# Fitting a minibinder to a STAS/SEC14 domain-containing protein

How can a small binder cover a greasy, helical surface while accommodating the charges around it? That is the problem posed by this site on a STAS/SEC14 domain-containing protein from Geobacter sp. FeAm09.

Target sequence: MTILPHVHDTRSLTVFTAKGELTFDGQMAALRDFYNGTPTADVIWDLRMTSGNRISVVELRKIVVFIKQYADRRPPGRTALVSADNLDFGWGRVVEMYAEIENLPWHIRTFSSMSEATRWING

Starting binder, 80 residues: MSDDDKDDDQLIAFFKNAIEELRKELGELKKELAKKDDDGHHHHHDDDDDDELEKLIKFFSALIRRLEDEIKELARRRKQ

This is the structural model for those sequences.
Amino acid sequence: MTILPHVHDTRSLTVFTAKGELTFDGQMAALRDFYNGTPTADVIWDLRMTSGNRISVVELRKIVVFIKQYADRRPPGRTALVSADNLDFGWGRVVEMYAEIENLPWHIRTFSSMSEATRWING
Amino acid sequence: MSDDDKDDDQLIAFFKNAIEELRKELGELKKELAKKDDDGHHHHHDDDDDDELEKLIKFFSALIRRLEDEIKELARRRKQ
Repeated sequence: MTILPHVHDTRSLTVFTAKGELTFDGQMAALRDFYNGTPTADVIWDLRMTSGNRISVVELRKIVVFIKQYADRRPPGRTALVSADNLDFGWGRVVEMYAEIENLPWHIRTFSSMSEATRWING
Repeated sequence: MSDDDKDDDQLIAFFKNAIEELRKELGELKKELAKKDDDGHHHHHDDDDDDELEKLIKFFSALIRRLEDEIKELARRRKQ
């Protein structure tokens, strides 16, 4: 009988589905709910059903600063942004750039399909 | 005209607009920093206020540079 060392890495996933126009106040409300609850290590933001995005790239800084305040409350993990639209994809790339510059403890990437995002989350 | 060319053009336009917004914000931050220098360099905890403005300026400058690099890469792909 072999007893192997056990590294316990329990990760769970939250999927947010956004519909309609993405607004700063709406995004902040969803983030507050997520981080004030029990945040998971992995998150998918499914933006494929949005009809527009009113969050400016300057306002994105406020979102990233808010998220950074909770760096200790969320286990390290992965955030996937899934978009069907080139403008949302570009916006997601800016979020990736913000996250790298701020050295957030979890990885953020943008995808054009849920299949790619799910694969990345699980890989 | 391929779908890839249309996608790249839309992304380039988006990133250029983002750079314009960031440059405007960066200009306002630099003006604010310069006003503090003109009023005399004083404060009870000097490094805190100046550090915050300088961090914002460095942050937006870094982001603009990253966006310019992305535009250059997309333009290289399109030009073939």

The target offers nonpolar and aromatic side chains, including V57, L87, W91, V94, M97, Y98 and I101, alongside polar N86 and charged R61, R93 and E100. The binder meets them with two helices. All structures and outcomes here are computed predictions, with no laboratory measurement behind them. Edits always name binder residues, and each trial is compared with the best design so far.

## Trial 1: Q10N+L11F+F15M

Q: What is your verdict on Q10N+L11F+F15M?

A: Unfavourable; predicted binding falls sharply. On the binder's first helix, Q10 hydrogen-bonds to target N86, L11 grazes N86 and G90, and F15 rests on G90 and V94. Shorter reach, added bulk or the lost ring could each matter, but the variant has no reliable pose to tell them apart.

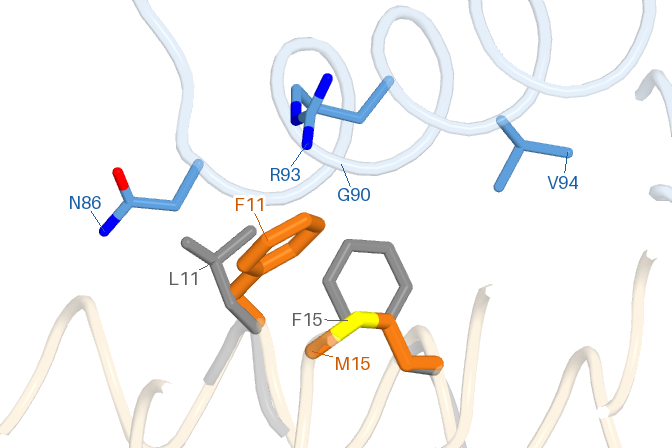
L11F+F15M overlaid on the earlier pose near target N86, G90, R93 and V94, with old side chains gray, new ones orange and target residues blue. Each close-up shows one of several predicted models, with close polar atoms joined by dashes; the text goes by what most predictions agree on, which may be fewer bonds.

## Trial 2: F15Y+E25A+R66E

Q: Would skipping F15Y+E25A+R66E mean missing a better binder?

A: No; predicted binding is far weaker, and placement is uncertain. The edits add a hydroxyl near target G90 and V94, shorten the side chain touching V58, and reverse the charge paired with E100. Repulsion from E100 is plausible, though not isolated.

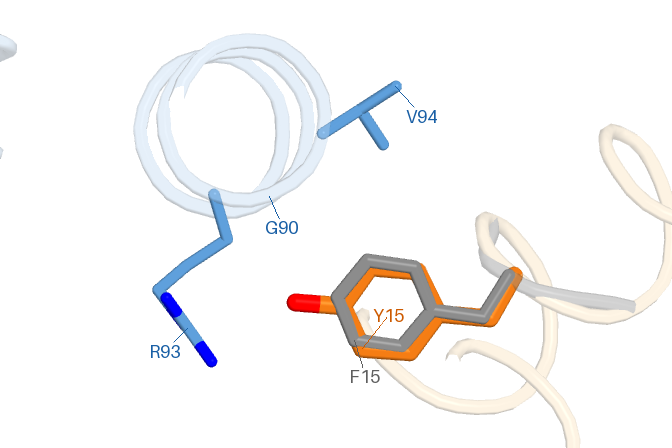
F15Y near target G90, R93 and V94.

## Trial 3: E25R

Q: A colleague thinks E25R binds more poorly. Do the predictions agree?

A: Yes, predicted binding declines. Both glutamate and arginine lie against target V58 from the first helix, so the contacts offer no explanation. Extra length or positive charge may be unwelcome.

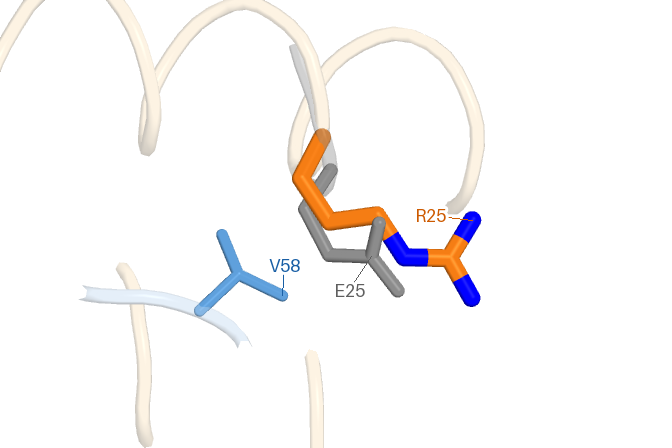
E25R beside target V58.

## Trial 4: D48E

Q: How would you judge D48E?

A: Favourable; predicted binding rises, and the edit is kept. Neither side chain at this second-helix position steadily touches the target. Elsewhere, binder E21 gains a hydrogen bond to target S56 and contact with V58, suggesting an indirect effect.

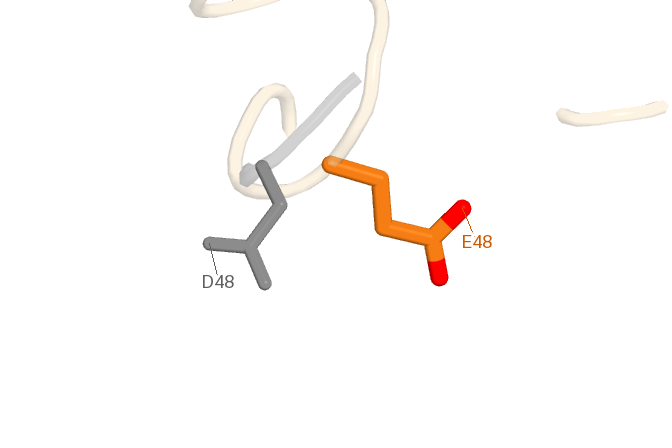
D48E, with the old binder overlaid on the new pose and no target residue close enough to draw.

## Trial 5: D7K+D51A

Q: I'm tempted to drop D7K+D51A. Would I lose a better binder?

A: Yes; it is predicted to bind better, and both edits carry forward. Binder D7 has no steady contact at this stage, whereas K7 lies against target N86 and F89. Binder Q10 also settles against N86, while position 51 stays clear of the target. Lysine's long hydrocarbon stem may help, but its contribution is not separated from D51A's.

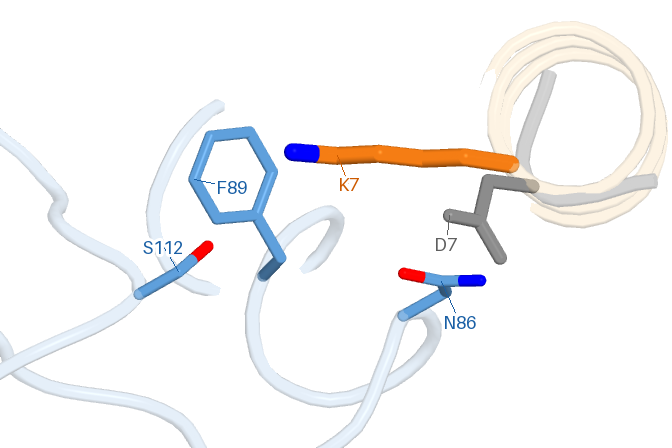
D7K near target N86, F89 and S112.

## Trial 6: A62R+L63N+E70I

Q: Is it true that A62R+L63N+E70I weakens binding?

A: In the prediction, yes, severely, leaving no dependable pose. On the binder's second helix, A62 touches target I101, L63 covers M97, Y98 and I101, and E70 forms a salt bridge with R93. Polar asparagine probably suits that greasy patch poorly, and isoleucine cannot form the bridge, but the edits are confounded.

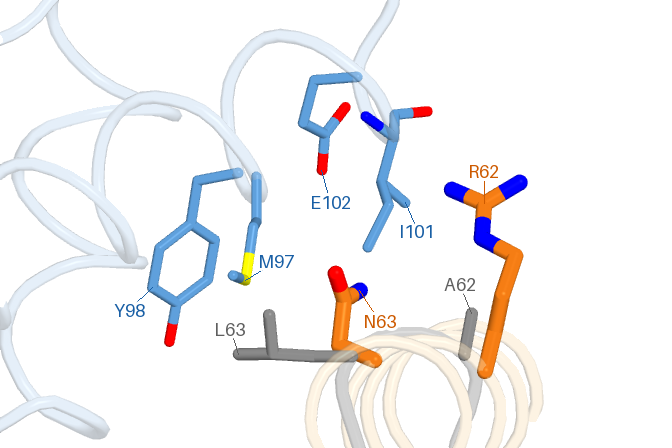
L63N+A62R overlaid on the earlier pose near target M97, Y98, I101 and E102.

## Trial 7: F14Y+A62L+L63M

Q: What verdict does F14Y+A62L+L63M earn?

A: Neutral; predicted binding is flat, so none is kept. Binder Y14 retains phenylalanine's contacts with target L87, G90 and W91, and L62 still touches I101. M63 keeps leucine's partners and adds V94, while binder F15 reaches M97. Preserving aromatic and nonpolar character seems to preserve the fit.

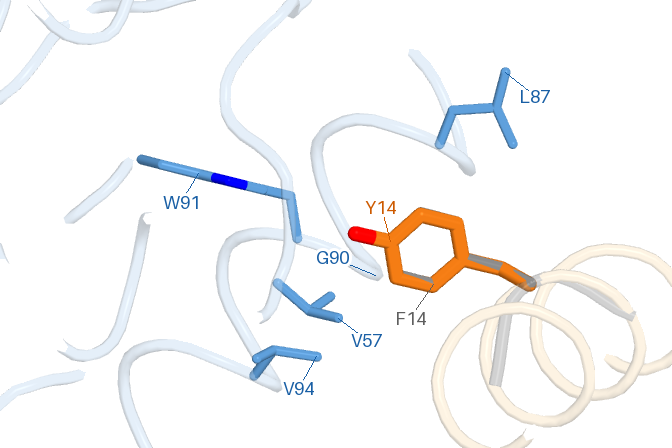
F14Y near target V57, L87, G90, W91 and V94.

## Trial 8: L22Y+E25D

Q: Would leaving out L22Y+E25D cost us a better binder?

A: No; predicted binding drops steeply, with no trustworthy pose. Binder L22 and E25 sit against target V57 and V58, respectively. Tyrosine may crowd the valines, or aspartate may bring its charge too close; neither is tested alone.

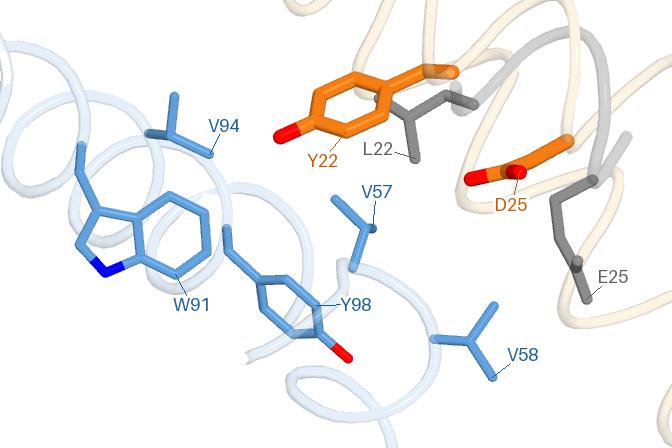
L22Y+E25D near target V57, V58, W91, V94 and Y98.

## Trial 9: F14L

Q: My colleague expects F14L to bind more poorly. Your opinion?

A: The prediction agrees: the loss is large, and the binder cannot be placed reliably. Binder F14 lies across target L87, G90 and W91. Since tyrosine is tolerated in trial 7, the likely need is a flat ring covering the space that glycine leaves open.

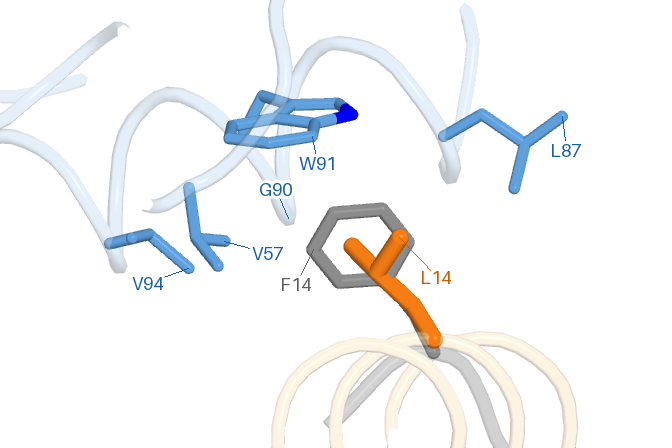
F14L near target V57, L87, G90, W91 and V94.

## Trial 10: L29A

Q: How does L29A rate?

A: Neutral; predicted binding holds level, and L29 stays. Neither side chain at this first-helix position makes lasting contact with the target.

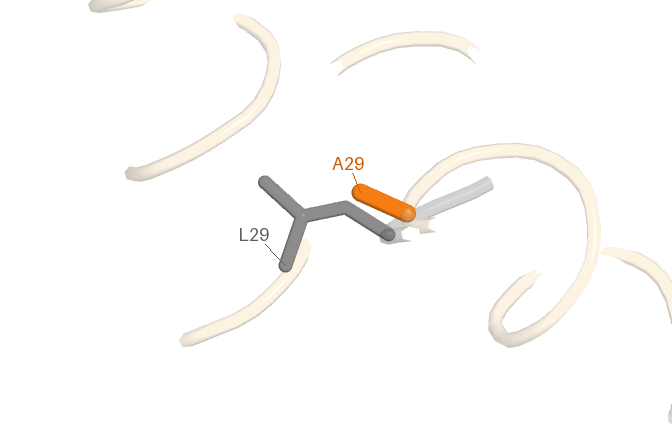
L29A, with no target residue close enough to draw.

## Trial 11: L56A

Q: If I drop L56A, do I miss a better binder?

A: No; it is predicted to bind about the same and is set aside. Leucine on the second helix leans on target R61, which alanine only brushes. That packing appears dispensable.

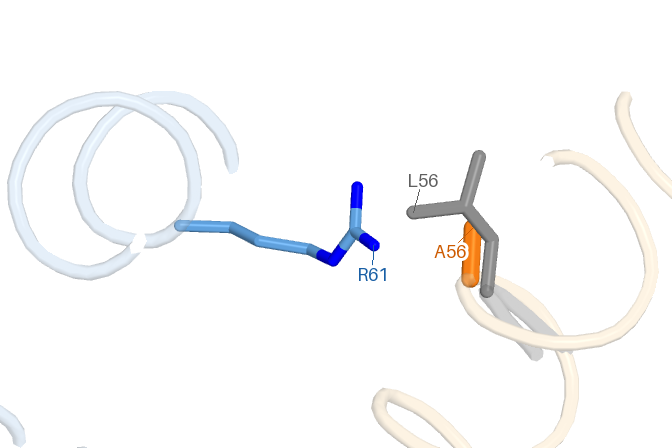
L56A beside target R61.

## Trial 12: E25A+L56A+F59G

Q: Is my colleague justified in thinking E25A+L56A+F59G binds more poorly?

A: No; predicted binding strengthens, and all three edits carry forward. Binder A25 only skims target V57 and V58, while A56 touches R61. F59 lies against target R61, Y98, I101 and E102; G59 merely grazes the last three.

Elsewhere, binder E52 gains a salt bridge with target R61, binder R66 no longer sits near the like-charged R93, and binder A18 loses contact with V57. Removing bulk may let the helices settle differently. L56A alone is neutral, but the gain cannot be assigned to any one edit.

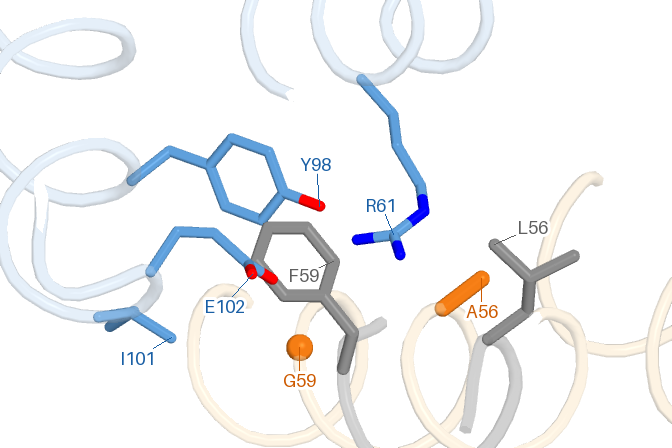
F59G+L56A near target R61, Y98, I101 and E102.

## Trial 13: R76E

Q: What is your verdict on R76E?

A: Neutral; predicted binding is level, and R76 remains. This charge reversal, late in the second helix, has no steady target partner before or after.

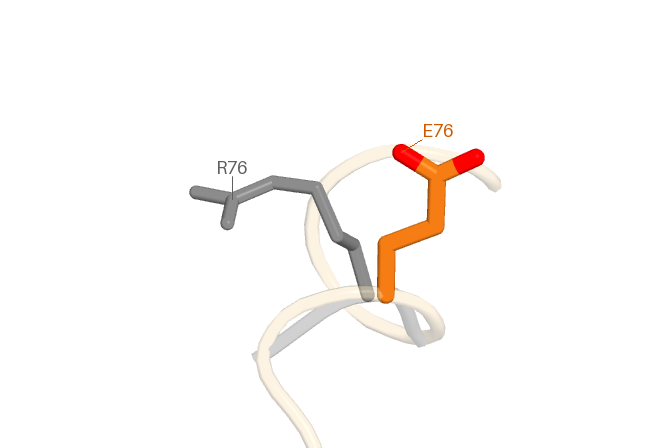
R76E, with no target residue close enough to draw.

## Trial 14: A62F

Q: Would omitting A62F mean overlooking a better binder?

A: No; predicted binding is similar, so A62 stays. Both side chains touch target I101. Binder A18 gains contact with target V57, and L22 and A25 with V58. However, binder E52 and A56 lose target R61, and binder F60 loses Y98. These shifts may cancel.

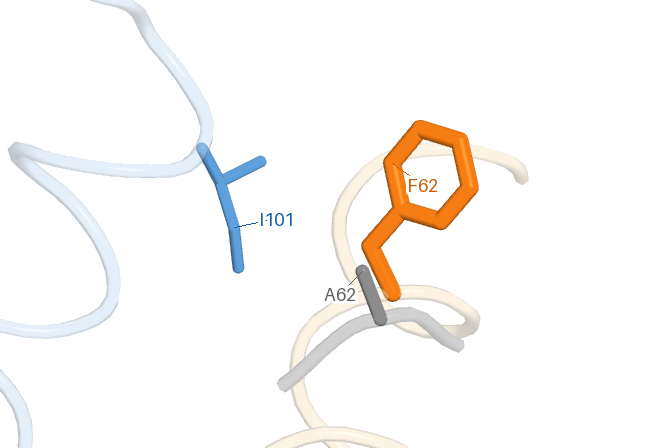
A62F beside target I101.

## Trial 15: H42G

Q: A colleague suspects H42G weakens binding. Does it?

A: No; predicted binding is comparable, and the edit is not adopted. This position in the binder's loop has no steady target contact with either residue.

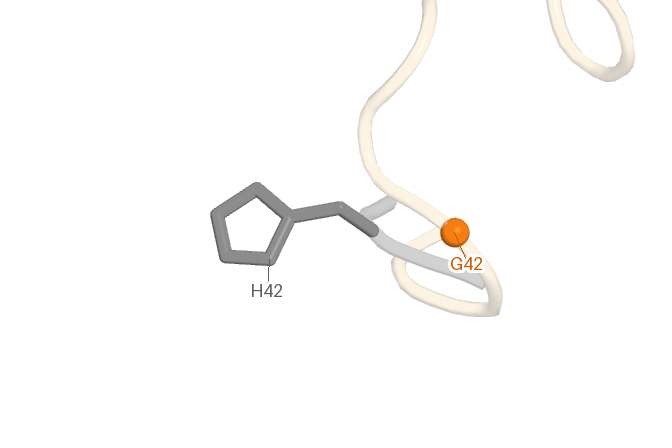
H42G, with no target residue close enough to draw.

## Trial 16: Q10L+K55R+A62R

Q: How would you judge Q10L+K55R+A62R?

A: Neutral; predicted binding is flat, and none is retained. Binder L10 touches target N86 without glutamine's hydrogen bond. K55 grazes target R61 and E102, whereas R55 puts its positive charge near R61. R62, like alanine, touches I101. Its tolerance here suggests that L63N or E70I matters more in trial 6, although the background differs.

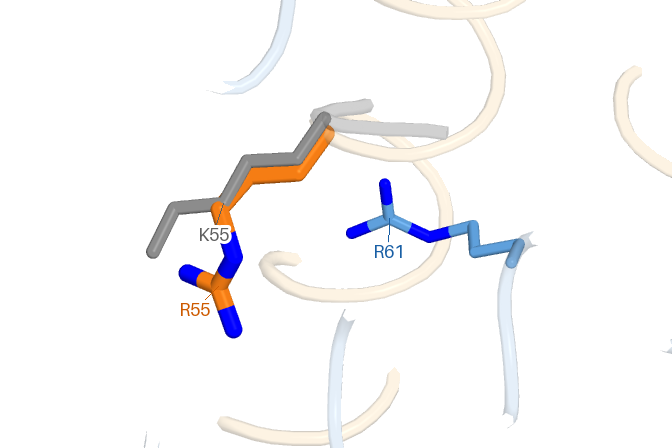
K55R beside target R61.

## Trial 17: L26I

Q: I'm inclined to drop L26I. Would I miss a better binder?

A: No; predicted binding is much the same, so L26 stays. Neither isomer steadily touches the target from this first-helix position.

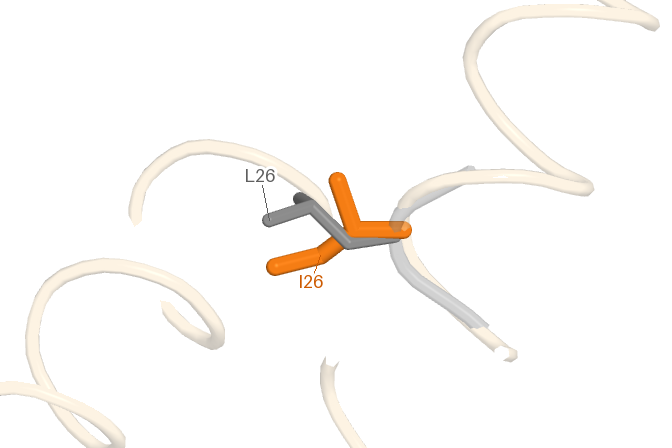
L26I, with no target residue close enough to draw.

## Trial 18: E70Q

Q: Does E70Q bind more poorly, as my colleague thinks?

A: No; predicted binding is comparable, and E70 remains. Glutamine replaces the salt bridge to target R93 with a hydrogen bond and still touches M97. A neutral polar partner appears sufficient.

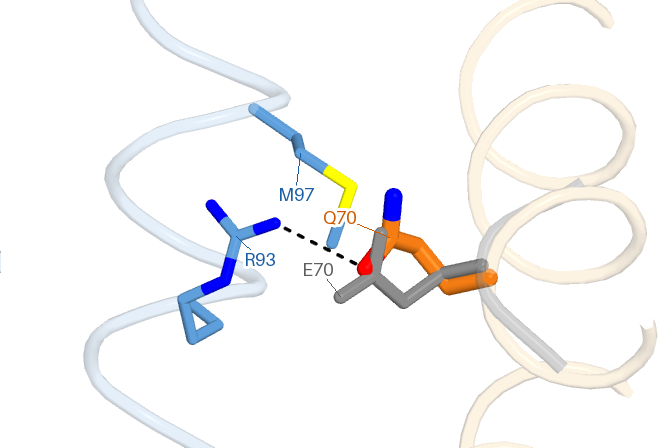
E70Q near target R93 and M97.

## The resulting design

The overall best comes from trial 12 and carries D7K+E25A+D48E+D51A+L56A+F59G. It is predicted to bind far better than the starting binder, with a confidently modelled interface.

Final sequence: MSDDDKKDDQLIAFFKNAIEELRKALGELKKELAKKDDDGHHHHHDDEDDAELEKAIKGFSALIRRLEDEIKELARRRKQ

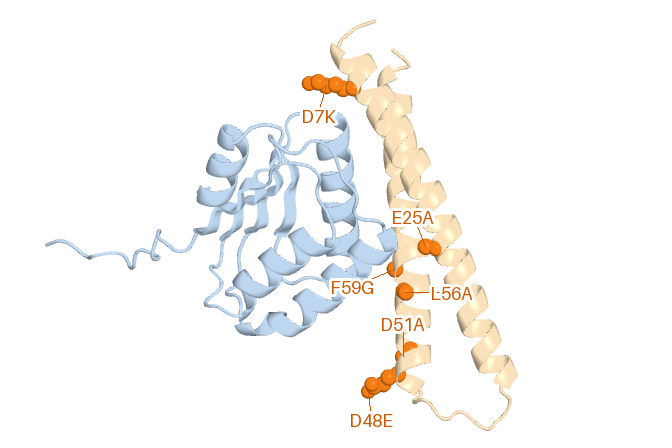
The final complex, with the target pale blue, the binder pale orange and side chains that differ from the start as orange spheres.

## What this target wants from a binder

On the binder's first helix, the predictions favor an aromatic ring at position 14 over target L87, G90 and W91. The best design also places F15 on target G90, R93 and V94, E21 and L22 against V57, and K7 and Q10 against N86.

On the second helix, they favor leucine or methionine at 63 over target M97, Y98 and I101, flanked by binder F60 and L67. Around this patch, binder E52 pairs with target R61, binder R66 with E100, and glutamate or glutamine at 70 with R93. Small residues at 25, 56 and 59 are favored as a set, while 62 accepts varied side chains.

The clearest edits to avoid are F14L and E25R, each predicted to weaken binding on its own. Replacing F15, enlarging L22, making 63 polar or reversing the charge at 66 also looks risky, though that evidence comes only from combined edits.